User: Which surface of the target, a PIN domain-containing protein from Bacteroidota, does this minibinder cover?

Target: MLYQVIIVVDTNIIFSGVLNPNGRISDLLLNSFQSFDFYAPTFILEELKKHRGKLLQISKLEEHELDFIQGVIIKKVKLIDIENISSKIWEKSLNLVHDVDEFDAPFIALSLQLKSPLWTGDKKLIRGLNKKGFNLVLDTKTISKMR

Starting binder: NPGETPAETEARVARRVRSLIEEQRRLGKPFDVRFTWLVKMTIRTMFEEAGLPNALRLFEARWARVAAYLAAN

Computed backbone of the complex, before any changes:
Amino acid sequence: MLYQVIIVVDTNIIFSGVLNPNGRISDLLLNSFQSFDFYAPTFILEELKKHRGKLLQISKLEEHELDFIQGVIIKKVKLIDIENISSKIWEKSLNLVHDVDEFDAPFIALSLQLKSPLWTGDKKLIRGLNKKGFNLVLDTKTISKMR
Amino acid sequence: NPGETPAETEARVARRVRSLIEEQRRLGKPFDVRFTWLVKMTIRTMFEEAGLPNALRLFEARWARVAAYLAAN
């Protein structure tokens, strides 16, 4: 019997997977179903829409190609509406990130609710949270070793 | 929006915030910490996209008053 580790993914992990389809992050997102069960807040869909122009510019993809790749990656991620995260857990998340980056609140809130690691490449966020005793923030090197 | 003055951007942001508040009320959803976070990030994103970080700081100070209004109404 195999046990999947729940991993919450942040916006920039999804962006990296989309932008580098043959990279390590894309491989981890697409090919880790035996090791990981990926989760994210539904807020990430709004982020993909907001940054669509930038993603097209950097990737050099046509719109339908970007849509296809995003669709493939998003199918690997279970999306949780922020309304399903309790106000108490939201308040804990905000207290952790208010002086680091409040934008990360839904990702930390979901990590707290699921008692599971946040996968991020944001070293500033990792350091800021580690200083507050929150150590369930893991970089890509660590995620790769866990697979 | 290209060509906007800071005042025009602020007016557009205010209209967006009113729209978010009206939608939340219409759906019968509470003005809780999750909603106030969404409003704050919307404001931040719109000013950042307009290239107006100084106007953002001034508008964030006004957000405290908006939050108090929401709590009272």

Reply: It covers a mostly helical patch where the target's F43, I82, W90, F103 and P106 form a hydrophobic surface, bordered by acidic E83, D101 and E102 and basic K50. The binder lays its second helix across it. Every structure and binding outcome here is computed, and none is measured.

User: Taking the best design so far as the template each time, does T45D improve predicted affinity?

Reply: Yes, predicted affinity improves. In the binder's second helix, T45 only rests against the target's K50, whereas aspartate forms a salt bridge with it. That charge pairing probably outweighs the binder's R34 losing contact with the target's I82. This variant becomes the template.

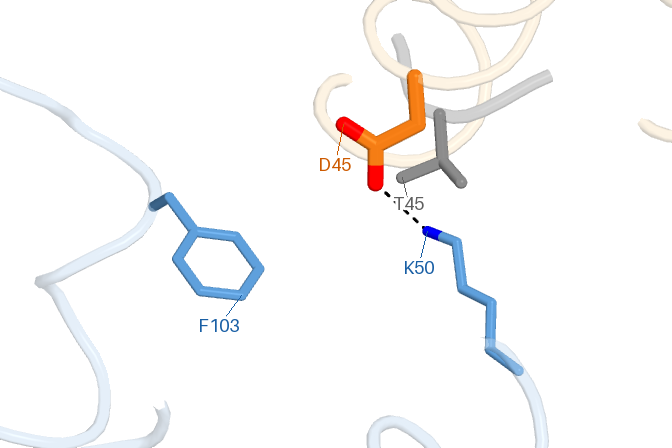
T45D near the target's K50 and F103, with the old side chain gray, the new one orange and target residues blue. These views use one predicted model apiece and draw its polar contacts as dashes; the discussion ignores those that don't recur across predictions.

User: If we make W37Y, do we lose affinity in the model?

Reply: Yes, predicted affinity falls sharply. The binder's W37, in the same helix, packs against the target's F43, W90, F103, A105 and P106 and hydrogen-bonds to the backbone of E102. With tyrosine, the binder cannot be placed reliably. The smaller ring probably cannot both fill the site and make that bond, so W37 stays.

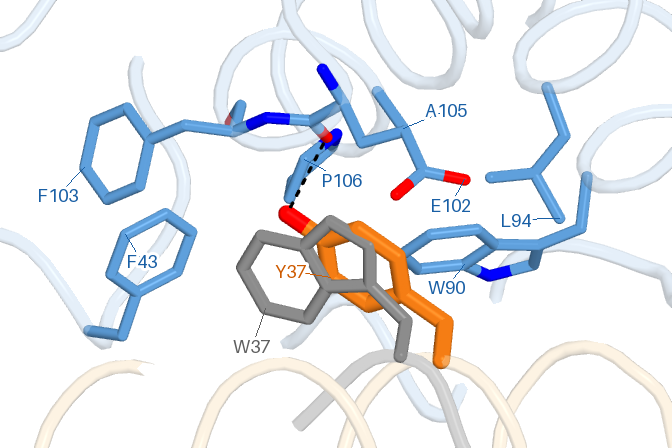
W37Y among the target's F43, W90, E102, F103 and P106.

User: Should the R34Y variant be expected to bind worse than the template?

Reply: No, it should bind about the same. The binder's R34 touches the target's W90 and hydrogen-bonds to the backbone of E83 and I85. Tyrosine gives up those bonds and lies against I82, E83 and W90, apparently an even trade. The template is unchanged.

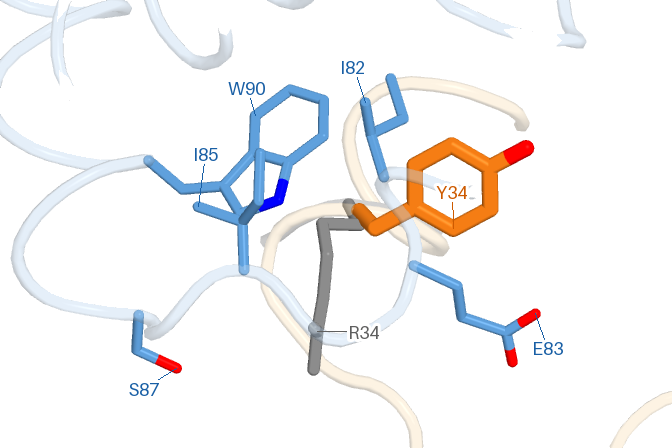
R34Y beside the target's I82, E83, I85 and W90.

User: By your estimate, do V33L, R34V and D45V together strengthen, weaken or preserve binding?

Reply: They weaken it greatly, by this estimate. The template's V33 packs on the target's W90 and E91, R34 bonds to the target's backbone, and D45 pairs with the target's K50. Valine cannot supply those polar interactions, but with three mutations and no dependable pose, the cause is unresolved. None is kept.

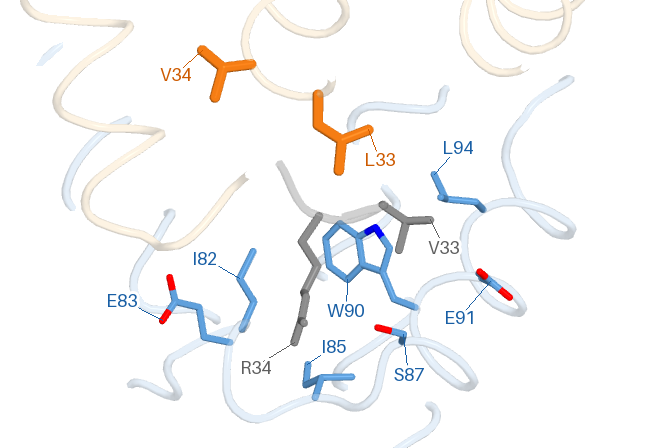
R34V and V33L near the target's E83, W90 and E91, with the variant laid onto the earlier design's pose.

User: If the template acquires R34A, which way would predicted binding move?

Reply: Upward, most likely, and by a lot. Alanine loses arginine's backbone hydrogen bonds but fits against the target's I82 and W90, and the binder's W37 now reaches I82 too. Since bulky tyrosine brings no gain here, a small side chain may let the helix settle more snugly. R34A joins the template.

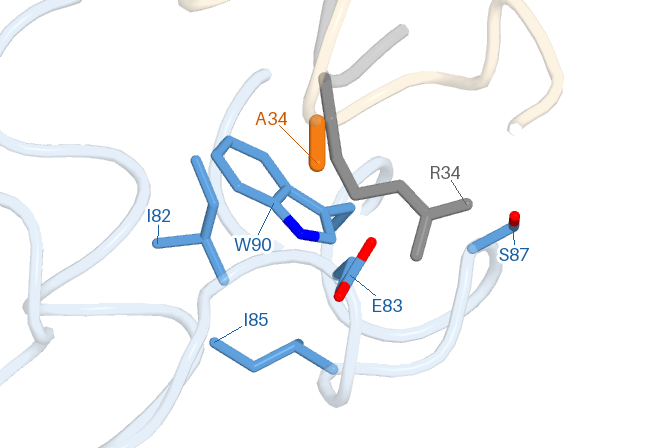
R34A beside the target's I82, E83 and W90.

User: Does R44M give better predicted affinity than this new template?

Reply: No, much poorer predicted affinity. The binder's R44, farther along the second helix, forms a salt bridge with D101 in a target loop. Methionine is long but uncharged and finds no lasting contact, suggesting that the charge pair matters. R44 stays.

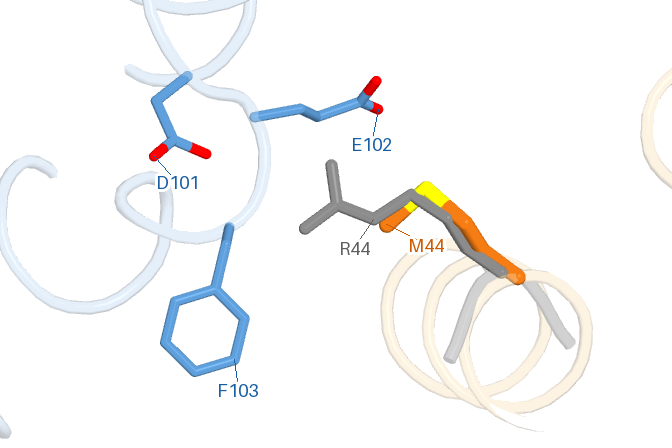
R44M near the target's D101, E102 and F103.

User: Would we expect to lose affinity with V33I, K40Q and M41I?

Reply: Yes, predicted affinity drops steeply. Isoleucine at binder position 33 extends valine's contact with the target's W90 to S87 and E91, while I41 retains methionine's partners, the target's E102 and F103. Q40, however, only grazes E102, where lysine makes a salt bridge. That loss is a plausible cause, though the mutations are not separated. All three are dropped.

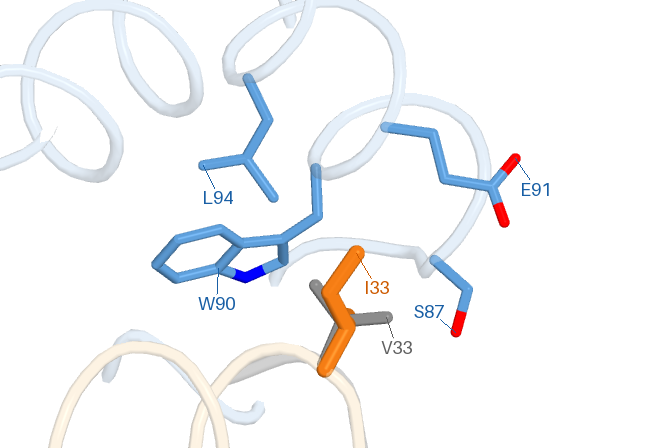
V33I beside the target's S87, W90 and E91.

User: Is a variant with D32S, V33I and R57E predicted to bind worse?

Reply: No, it should bind better. In the loop before the binder's second helix, D32 has no stable partner, but serine hydrogen-bonds to the target's E83, and removing a negative charge may also help there. I33 again spreads across the target's S87, W90 and E91. Position 57, in the binder's third helix, stays out of contact. The binder's Q24 gains a hydrogen bond to E83 and A34 packs against it, while K29 loses its salt bridge there. No single mutation can claim the gain, and all three enter the template.

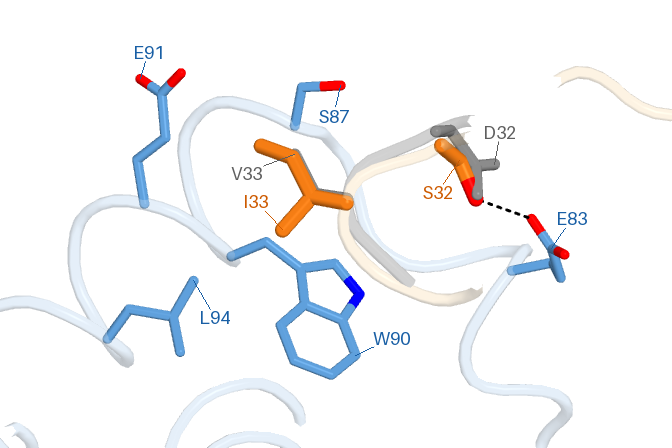
V33I and D32S near the target's E83, S87, W90 and E91.

User: What is your estimate for I33L, A34M and E49K together?

Reply: They weaken predicted binding greatly. Of isoleucine's target partners, L33 keeps only E91, and M34 adds bulk without new partners. E49, in the binder's second helix, forms a salt bridge with the target's K50, so lysine puts like charges together. The binder's K29 regains the target's E83, but Q24 and S32 lose their bonds to it, and W37 leaves the target's I82. Any of these could contribute, and the template stands.

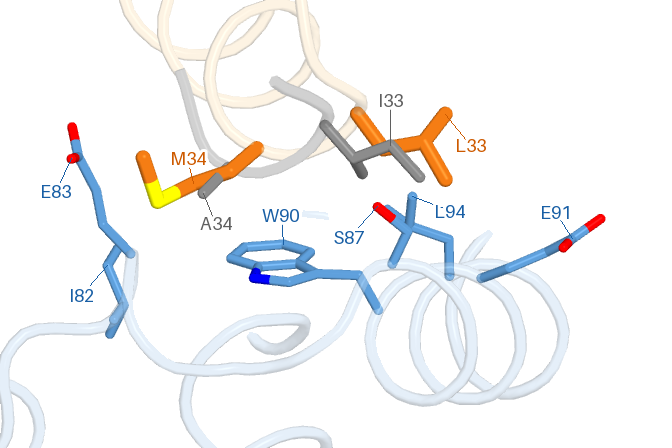
I33L and A34M near the target's I82, E83, W90 and E91.

User: Suppose the template acquires Q24R. Where does predicted binding go?

Reply: Probably nowhere; it stays about flat. From the binder's first helix, Q24 hydrogen-bonds to the target's E83, and arginine makes a salt bridge instead. Either polar partner seems to serve, so the template retains Q24.

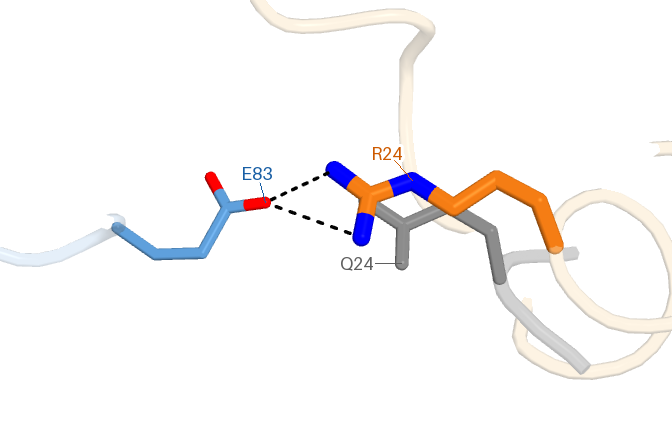
Q24R beside the target's E83.

User: Do I33V, A34V and F35Y improve affinity in the prediction?

Reply: No, predicted affinity is far poorer. The binder's V33 holds the target's W90 but loses S87 and E91. V34 keeps alanine's partners, and Y35, like phenylalanine, just brushes the target's E83. The binder's Q24 loses E83 and W37 loses the target's I82. Crowding at position 34 could explain this, but is not isolated. None is carried forward.

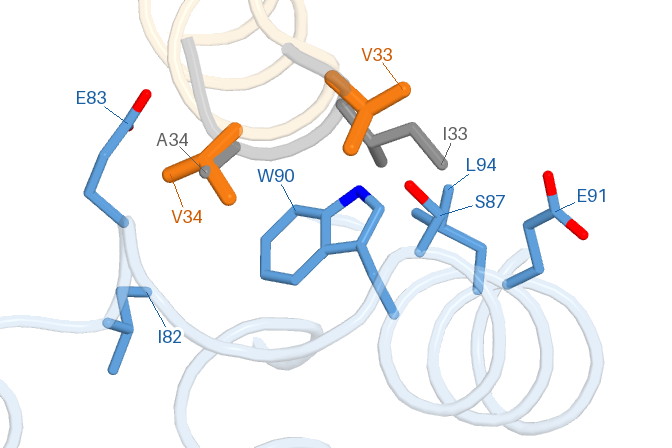
A34V and I33V near the target's I82, E83, S87 and W90.

User: If we make F35R alone, do we lose predicted affinity?

Reply: Yes, it falls in the model. The binder's F35, in the second helix, hardly meets the target's E83, and arginine gets no more out of it despite the opposite charge. The binder's Q24 also loses its bond to E83, hinting at an indirect effect. F35 stays.

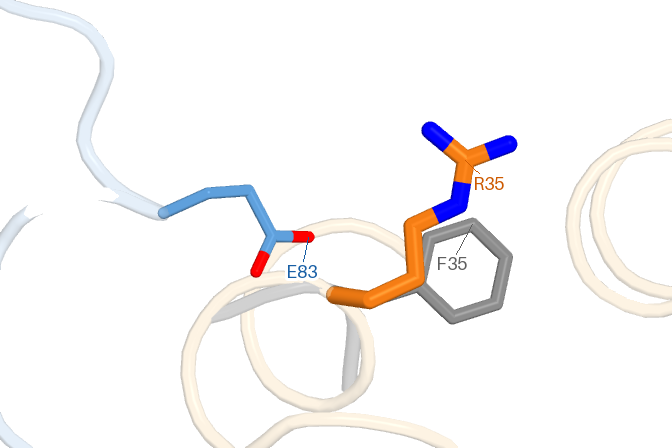
F35R near the target's E83.

User: Should we expect the K40Y variant to bind worse than the template?

Reply: Yes, it is predicted to bind much worse. Tyrosine still packs on the target's E102, but replaces lysine's salt bridge with a hydrogen bond. The binder's R44 picks up a salt bridge to E102, apparently without compensating. Together with the K40Q-containing variant, this suggests that position 40 needs its positive charge. K40 stays.

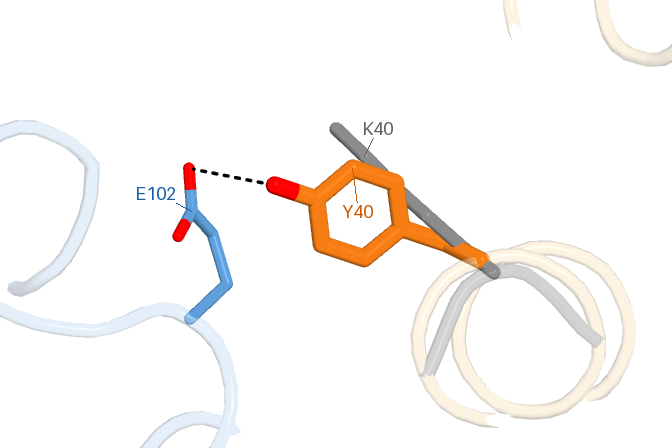
K40Y beside the target's E102.

User: Would you estimate that F35I strengthens, weakens or preserves binding?

Reply: It weakens it, by this estimate. Isoleucine makes fuller contact with the target's E83 than phenylalanine does, yet the binder's Q24 again loses its bond there. Phenylalanine may help position the binder's helices, though the contacts do not establish that. The template keeps it.

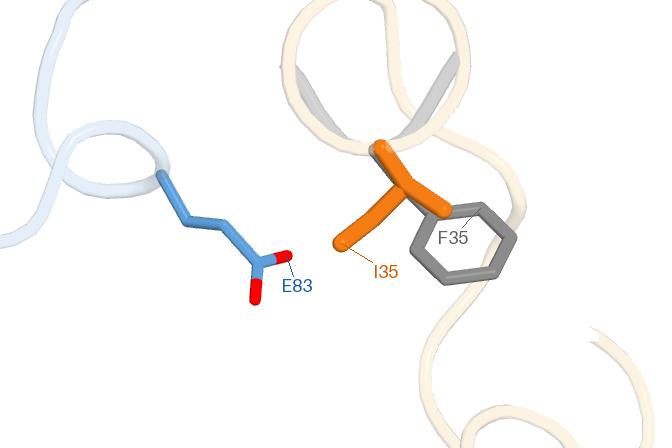
F35I beside the target's E83.

User: If the current template acquires R44M, which way does the prediction move?

Reply: Sharply downward, as with the earlier template. The salt bridge to the target's D101 is removed, and this time no trustworthy pose emerges. The binder's added contacts around the target's E83 do not seem to cover the loss, so R44 remains.

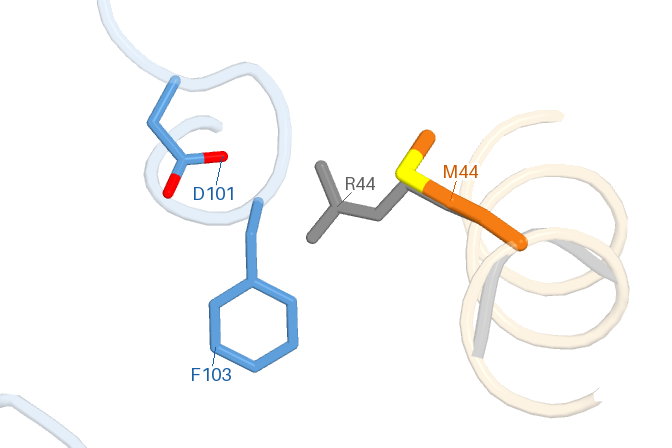
R44M near the target's D101 and F103, with the variant laid onto the earlier design's pose.

User: Do F35L, R44K and E49Y together give better predicted affinity?

Reply: No, far poorer predicted affinity. The binder's L35 still only skims the target's E83. K44 keeps the charge but not the salt bridge to the target's D101, perhaps because lysine is shorter, and Y49 loses the one to the target's K50. The binder's L38 gains contact with the target's F43, but the broken charge pairs probably count for more. Their shares are unknown, and nothing is kept.

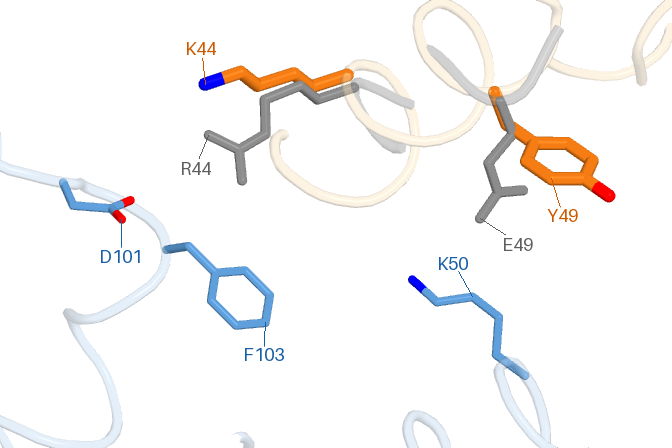
R44K and E49Y near the target's K50, D101 and F103.

User: Does I33R cost us affinity in the model?

Reply: Yes, predicted affinity falls heavily. Arginine still touches the target's S87 and W90, and turns isoleucine's packing on E91 into a salt bridge. The contacts alone do not explain the drop; a compact hydrophobic side chain may simply fit better beside W90. I33 stays.

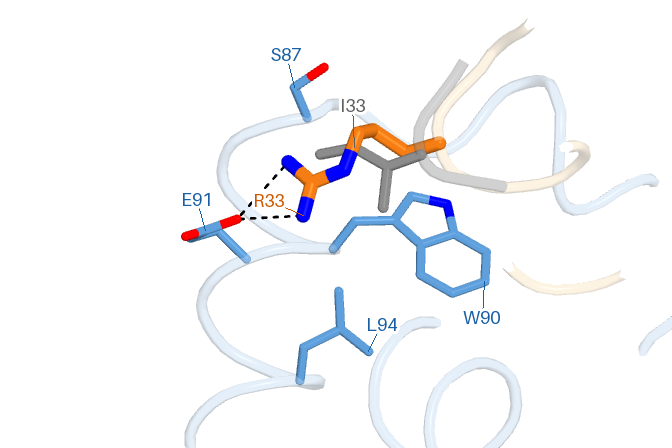
I33R beside the target's S87, W90 and E91.

User: Which design comes out best overall?

Reply: The template carrying D32S, V33I, R34A, T45D and R57E. It is predicted to bind far better than the starting design, with a confidently modelled interface.

Final binder: NPGETPAETEARVARRVRSLIEEQRRLGKPFSIAFTWLVKMTIRDMFEEAGLPNALELFEARWARVAAYLAAN

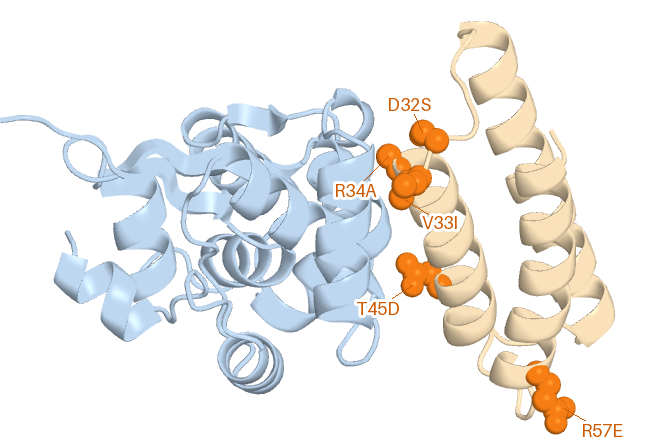
The final complex, with the target pale blue, the binder pale orange and side chains that differ from the start as orange spheres.

User: What does this target want from a binder?

Reply: The predictions favor a helix with a hydrophobic center and matching charges alongside. The binder's W37 fills the site formed by the target's F43, I82, W90, F103 and P106. Small A34 fits against that same I82 and W90, with branched I33 nearby and M41 on the target's F103.

Around this center, they favor positive K40 and R44 opposite the target's E102 and D101, and acidic D45 and E49 opposite its K50. The binder's Q24 and S32 offer hydrogen bonds to the target's E83. Support for binder positions 32, 33, 41 and 49 rests largely on combined mutations, so it is less certain.

On the binder, the predictions argue against shrinking W37, putting bulk at 34 or arginine at 33, neutralizing 40 or 44, and replacing F35, even though it scarcely meets the target.